# Fitting an antibody to a RelE/StbE toxin

A tryptophan on a helix offers its broad aromatic ring to the antibody Fv studied here. It belongs to the target, a bacterial mRNA interferase toxin of the RelE/StbE family, from a type II toxin-antitoxin system. All structures and binding changes below are computed by a structure prediction model, not measured.

Target: MIYSVKFTHQAEEDIVRLDKPIAQHVSNKIDWLSQSIEYITPFPFGDKYKGKYKLRVGDWRVIYSFEHTTQIITVYAVRHRSEVYKI

Starting design: VH: EVQLLESGGGLVQPGGSLRLSCAVSGITFSKNMFNWVRQAPGKGLEWIGIILPRGFADYATWAKGRFTISRDNSKNTVYLQMNSLRAEDTAVYYCARSDQSREPYFYIDLWGQGTLVTVSS VL: DIQMTQSPSSVSASVGDRVTITCQSSPSDPEYLVSWYQQKPGKAPKLLIYETSNLESGVPSRFSGSGSGTDFTLTISSLQPEDFATYYCGGESDYSFGATFGGGTKVEIK

The predicted pose of the binder on its target:
């Protein structure tokens, strides 16, 4: 099943700020995720984003969660990996 | 025994078209991602594209518009449609599986034997 | 796009030698993972190492992988006659679903 994708306000702002080629790659990989999430083992974040998962898009990370029962993926943020892994 | 078996290779003239098939057995076809990878004689491996379990396909930039990957889950078969073929498309074409049960999905754990496509006048 | 630069392009070694093959990715990513493939003449590639250091089932323990960031290594601790082959590193292509491969290293037995 294809999951529905919801974006928080922060996620929408993050994507608008990306260079167009990067935003296109992010969009394409989120579309893939929506079609594939029930089949894959998601990559969890550590403490900063506990309870969330990451989708790698080059140097960028899509921070998301999902719920199988509602078939919804929620995208919370799109951040450069240098911002994600600061202690 | 898991098997990916490519067929449909052969000699084709420049500008021609060819459809390759990959028959898959021994794994659950509907849950797996499949790649096409090519190798020109004496050259390295070149990724062409991937098809996801539900039919979404993505391609290397050079392949977009000329190559199309499709799948038929009822026949456990992956296809590569190649159009507007050129001499530089001469290669062995491999069908190959990416196991999607783990992330990252970029490693290719099962390869077919390949089928040779020769583009020549 | 991520560039995979593999070296050396070829190596000639004796049975029992330690052989080291390197692969450099660009740009650097501390979470980047690499796979290693073996291809014998006239045969399809075979996965040896996944996720940089994990040995694929049925692969002899003389093969190992290591690295992080930009620098990744395949090591054959004691080269055997059946290890004559070309070796490729592979990884995720940046900004797409694709794979990318190094240029290959041909290992020849003296």
């Amino acid at each position: 099943m294809i999951y529905s994708v919801k974006f928080t306000h922060q996620a929408e702002e993050d994507i608008v700020r990306l260079d167009k080629p990067i935003a296109q790659h992010v969009s394409n990989k989120i579309d893939w995720l929506s079609q594939s999430i029930e089949y894959i083992t998601p990559f969890p974040f550590g403490d900063k984003y506990k309870g969330k998962y990451k989708l790698r898009v080059g140097d960028w990370r899509v921070i998301y969660s999902f719920e199988h029962t509602t078939q919804i993926i929620t995208v919370y943020a799109v951040r450069h990996r240098s911002e994600v892994y600061k202690i | 025994e898991v098997q990916l078996l490519e067929s449909g290779g052969g000699l084709v003239q420049p500008g021609g078209s060819l459809r390759l098939s990959c028959a898959v057995s021994g794994i659950t076809f509907s849950k797996n991602m499949f790649n096409w990878v090519r190798q020109a004689p004496g050259k390295g491996l070149e990724w062409i594209g991937i098809i996801l379990p539900r039919g979404f396909a993505d391609y290397a930039t050079w392949a977009k518009g000329r190559f199309t990957i499709s799948r038929d889950n009822s026949k456990n078969t992956v296809y590569l449609q190649m159009n507007s073929l050129r001499a530089e498309d001469t290669a062995v074409y491999y069908c190959a599986r990416s196991d999607q049960s783990r992330e990252p999905y970029f490693y290719i754990d099962l390869w077919g034997q390949g089928t040779l496509v020769t583009v020549s006048s | 796009d991520i560039q995979m630069t593999q070296s050396p392009s070829s190596v000639s070694a004796s049975v029992g030698d330690r052989v080291t093959i390197t692969c450099q990715s660009s740009p650097s990513d501390p979470e980047y993972l690499v796979s290693w493939y073996q291809q014998k003449p006239g045969k399809a590639p075979k996965l040896l190492i996944y996720e940089t250091s994990n040995l694929e089932s049925g692969v002899p323990s003389r093969f190992s992988g290591s690295g992080s960031g930009t620098d990744f290594t395949l090591t054959i601790s004691s080269l055997q006659p059946e290890d004559f082959a070309t070796y490729y590193c592979g990884g995720e292509s940046d900004y797409s679903f694709g794979a990318t491969f190094g240029g290959g290293t041909k290992v020849e037995i003296k």

H: and L: mark the antibody's heavy and light chains, each numbered sequentially; unprefixed residues are the target's. Initially, H:L52 and L:F97 rest against that tryptophan, W32, while light-chain carboxylates pair with K29, K54, R56 and R61. Each mutant is made from, and compared with, the baseline: the best design so far.

## Mutant 1

Q: What do H:M33Y (CDR-H1), H:Y105I (CDR-H3), L:D29N and L:P30G (both CDR-L1) do together?

A: The mutant is predicted to bind far worse. L:D29 pairs with R61 in the baseline, while the other three make little or no contact. Losing that charge may matter, but the mutant has no reliable placement to inspect.

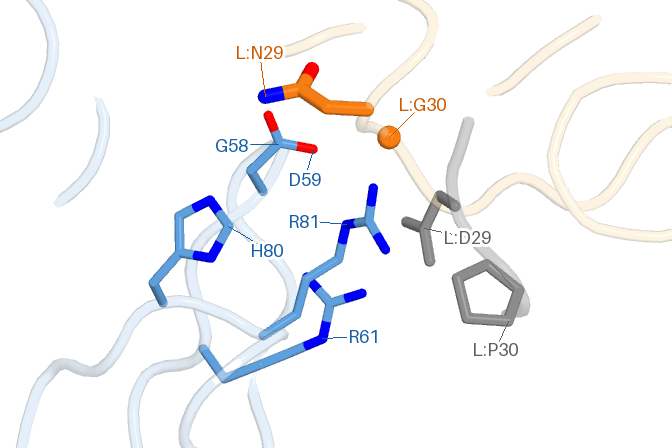
L:D29N and L:P30G near D59, R61 and R81, with old side chains gray, new ones orange and target residues blue. The close-ups each come from a single predicted structure, whose polar contacts are dashed; the discussion ignores those that don't recur across predictions.

## Mutant 2

Q: How about H:K31R (CDR-H1), H:I108F (CDR-H3), L:P30D (CDR-L1) and L:S93E (CDR-L3)?

A: Predicted affinity rises. Arginine lies against Y39, which lysine only grazed, perhaps because its flat guanidinium suits a ring. The other new residues make no lasting contact, though none can be excluded as a cause. All four enter the baseline.

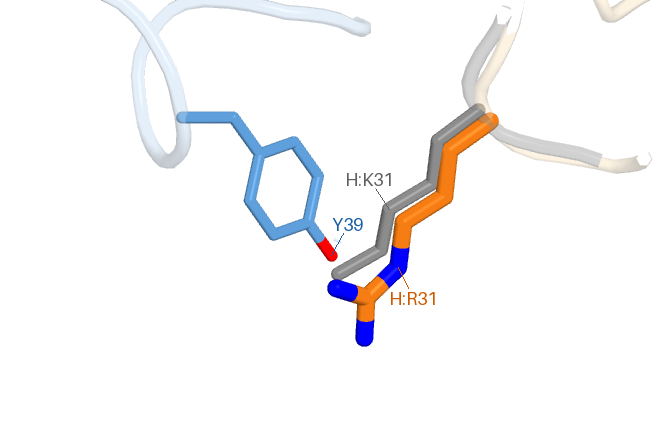
H:K31R beside Y39.

## Mutant 3

Q: What follows from H:R54N in CDR-H2 with L:D29V?

A: This pair is less likely to bind, by the model. Valine cannot keep the aspartate's salt bridges to R56, R61 and R81, a plausible cost. Asparagine meets Y39 where arginine met I2 and Q35, and the antibody shifts.

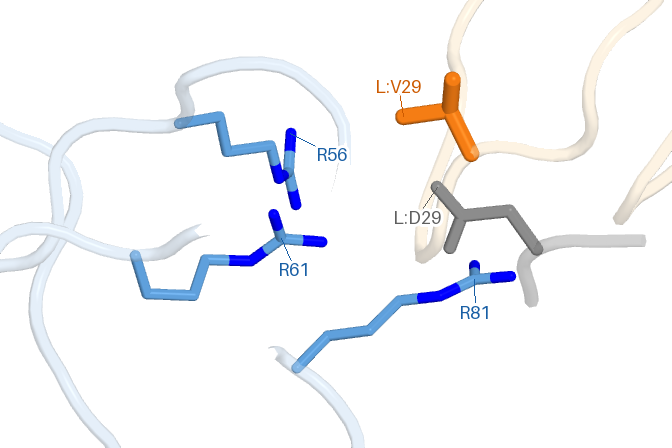
L:D29V with R56, R61 and R81.

## Mutant 4

Q: What happens with H:D58Y in CDR-H2 and H:Y105P?

A: The model scores this above the baseline. Neither old residue held a steady contact. Now, in a shifted pose, both rings lie against W32, and the tyrosine hydrogen-bonds to D31. Covering the tryptophan probably helps, and both changes are kept.

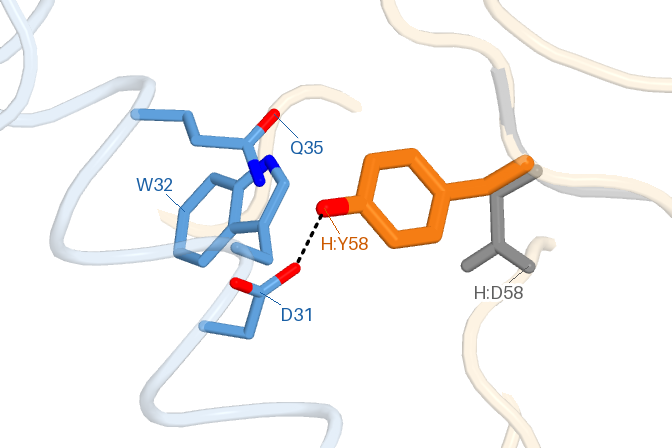
H:D58Y with D31, W32 and Q35.

## Mutant 5

Q: How does the design take H:L52Y in CDR-H2 with L:Y32M in CDR-L1?

A: Predicted affinity falls sharply. Leucine's packing against W32 gives way to a hydrogen bond and contact with S36, and H:R31 leaves Y39. Tyrosine may fit less snugly here. L:M32 only brushes R56, as its predecessor did.

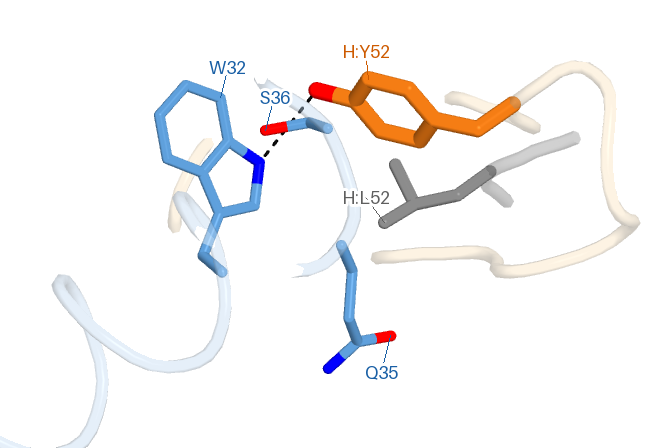
H:L52Y with W32, Q35 and S36.

## Mutant 6

Q: What about H:F56S in CDR-H2 with H:P105Y?

A: The mutant is predicted to bind worse. Serine trades phenylalanine's packing on I2 and Q35 for a hydrogen bond to Q35. The restored tyrosine touches W32 and I40, so the contacts give no clear cause; proline's rigidity may be missed.

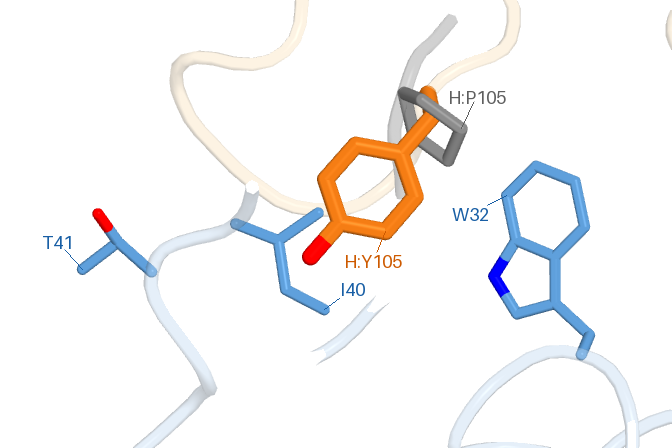
H:P105Y with W32, I40 and T41.

## Mutant 7

Q: What comes of H:F56E plus L:S28D, L:D30E and L:Y32T in CDR-L1?

A: It scores far below the baseline in the model. Glutamate replaces a well-packed ring and sits near D31, where like charges probably repel. H:Y58 also loses W32. The light-chain positions remain marginal contacts.

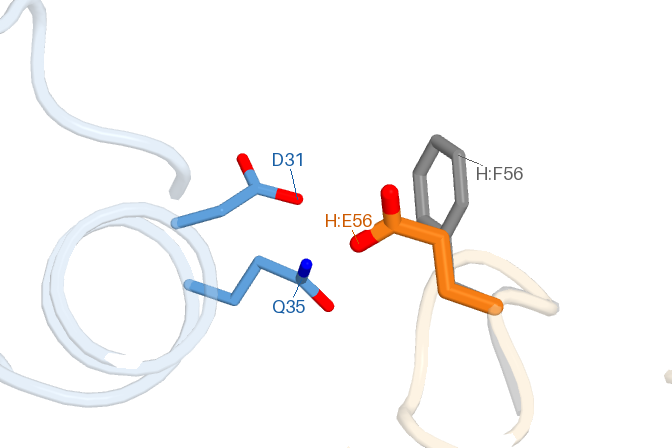
H:F56E near D31 and Q35.

## Mutant 8

Q: How do H:P105F and L:E31Q, in CDR-L1, fare?

A: Binding becomes less likely, by the model. Neutral glutamine gives up salt bridges to K54, R56 and R61. Phenylalanine keeps W32 and reaches K29, but the pose moves and H:R31 and H:P53 leave Y39. Either change could be responsible.

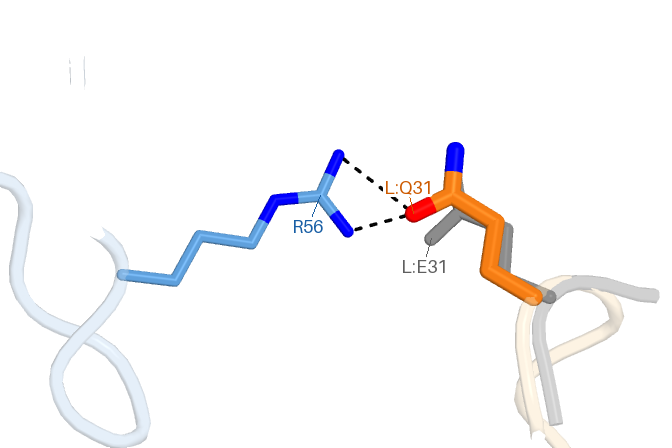
L:E31Q beside R56.

## Mutant 9

Q: What is the effect of L:Y32E with L:E92R in CDR-L3?

A: Much weaker binding is predicted. L:E32 gains a salt bridge to R56, but L:R92 gives up the one to K29 and brings positive charge against R56. That reversal seems poorly suited to this basic patch.

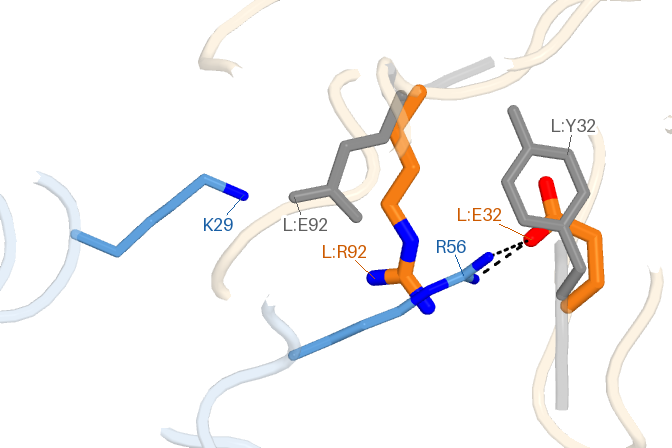
L:E92R and L:Y32E with K29 and R56.

## Mutant 10

Q: What if H:R54M accompanies H:F56S?

A: Predicted affinity rises greatly. Arginine's links to M1 and E38 go, and methionine lies against Q35, adding a backbone hydrogen bond. Serine, replacing the ring on I2 and Q35, hydrogen-bonds to D31. As the antibody shifts, H:M33 gains W32, H:L52 gains D31 and H:P53 gains Q35, although H:Y58 leaves W32.

The same serine was in mutant 6, so its value may depend on its partners. Both changes join the baseline.

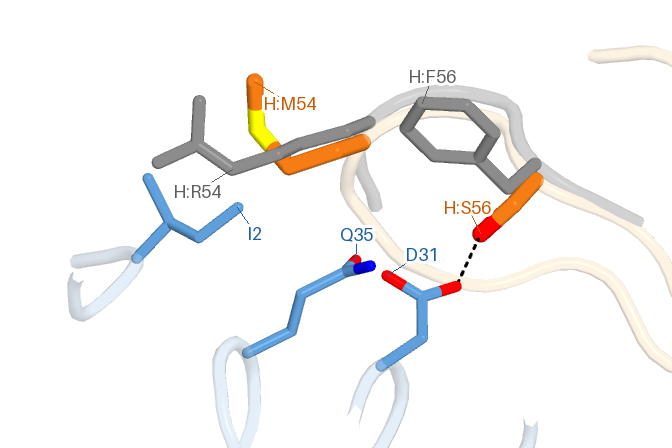
H:R54M and H:F56S with I2, D31 and Q35.

## Mutant 11

Q: Where do H:S101K (CDR-H3) and L:D94Q (CDR-L3) lead?

A: Predicted affinity is about unchanged. Lysine, like serine, only skims Y39, I40 and T41. Glutamine turns a like-charge approach to D59 into a hydrogen bond and touches G58, but loses a backbone bond to H25, possibly an even trade. The baseline stays.

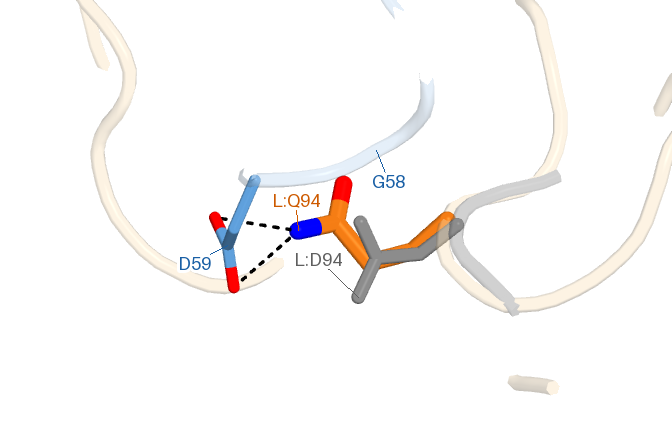
L:D94Q with G58 and D59.

## Mutant 12

Q: What results from H:L52I, H:M54N, L:Y32E and, in CDR-L3, L:F97D?

A: The mutant is far less likely to bind, by the model. Aspartate largely vacates the surface of N28, K29 and W32 that phenylalanine covered. Isoleucine keeps Q35 but loses D31 and W32, and asparagine loses methionine's hold on Q35. The pose shifts, and lost packing probably outweighs L:E32's salt bridge to R56.

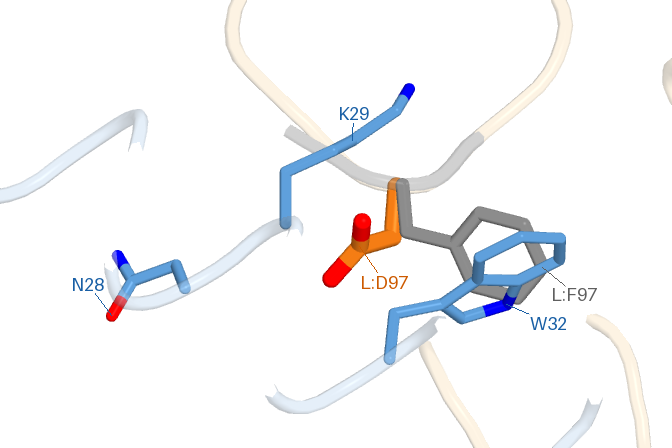
L:F97D with N28, K29 and W32.

## Mutant 13

Q: And H:R31D with H:Y58R?

A: Predicted affinity drops steeply. The changes remove an arginine that rests on Y39 and a tyrosine that touches N28 and hydrogen-bonds to D31. Arginine might seem a natural partner for D31, but the model finds no convincing arrangement, leaving the cause open.

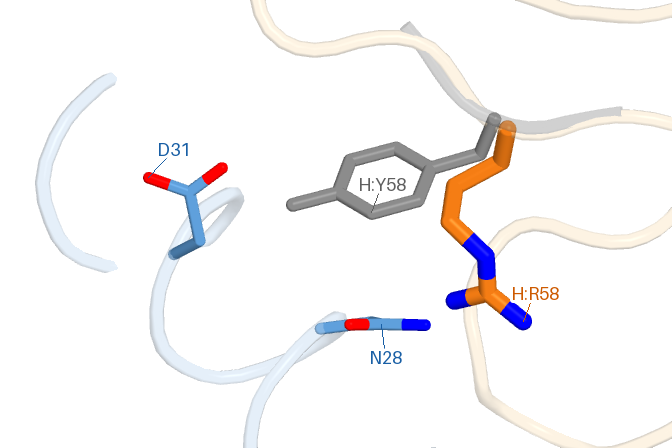
H:Y58R near N28 and D31.

## Mutant 14

Q: What do two leucines, H:M33L and L:E31L, do?

A: The model scores them about level with the baseline, which stays. H:L33 touches W32 more lightly than methionine. L:L31 replaces salt bridges to K54 and R61 with packing against those residues, while L:E92 and L:D94 pair with R56. This may compensate, and suggests the charge removed in mutant 8 is not indispensable.

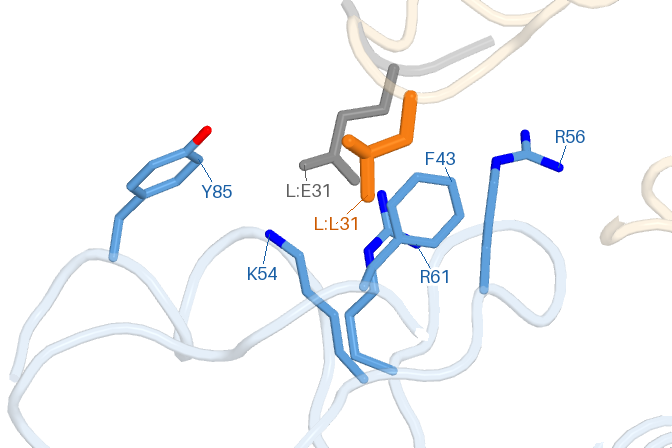
L:E31L with K54, R56, R61 and Y85.

## Mutant 15

Q: How does H:L52W combine with L:D94Y?

A: The pair is predicted to bind far worse. Tyrosine adds hydrogen bonds to G58, D59 and R81 in place of aspartate's bond to H25. Tryptophan retains W32 and Q35 but loses D31, as does H:S56, and H:P53 leaves Q35. The bulkier ring may unseat CDR-H2.

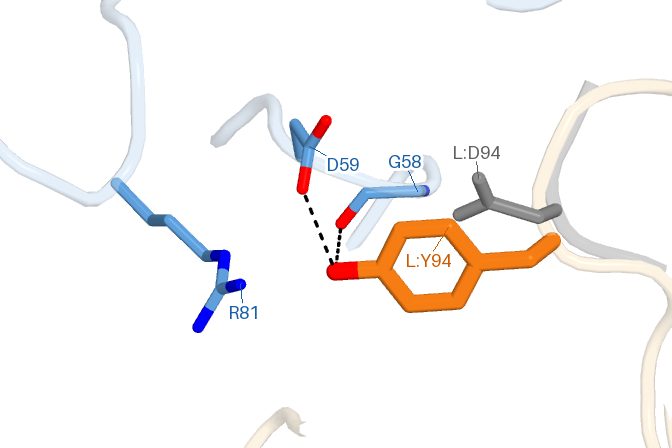
L:D94Y with G58, D59 and R81.

## The resulting design

Mutant 10 is the best overall, with a confidently modelled interface and far better predicted binding than the start. It carries H:K31R, H:R54M, H:F56S, H:D58Y, H:Y105P, H:I108F, L:P30D and L:S93E.

Final design: VH: EVQLLESGGGLVQPGGSLRLSCAVSGITFSRNMFNWVRQAPGKGLEWIGIILPMGSAYYATWAKGRFTISRDNSKNTVYLQMNSLRAEDTAVYYCARSDQSREPPFYFDLWGQGTLVTVSS VL: DIQMTQSPSSVSASVGDRVTITCQSSPSDDEYLVSWYQQKPGKAPKLLIYETSNLESGVPSRFSGSGSGTDFTLTISSLQPEDFATYYCGGEEDYSFGATFGGGTKVEIK

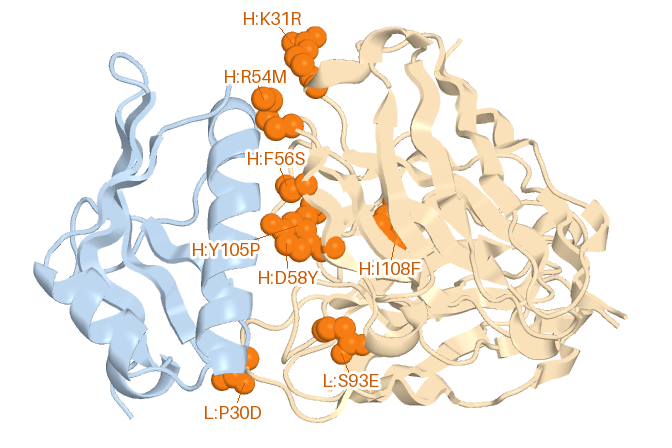
The final complex, with the target pale blue, the antibody pale orange and changed side chains as orange spheres.

## What this target wants

The predictions favor surrounding W32 with nonpolar side chains: H:L52, H:P105 and L:F97, joined by H:M33. Along the same helix, they favor hydroxyls at H:S56 and H:Y58 for D31, methionine at H:54 against Q35, and arginine at H:31 beside Y39.

On the basic patch, they favor carboxylates at L:D29 and L:E92, facing R61 and K29. L:E31 pairs with K54 and R61, although leucine there is tolerated alongside H:M33L.

The model disfavors mutants that replace H:L52 or L:Y32, put an aromatic ring back at H:105, strip the ring from L:F97, or set glutamate beside D31 or arginine beside R56. Since every mutant combines changes, these preferences are inferences. An extra hydrogen bond or salt bridge seems to offer little when the surrounding fit is lost.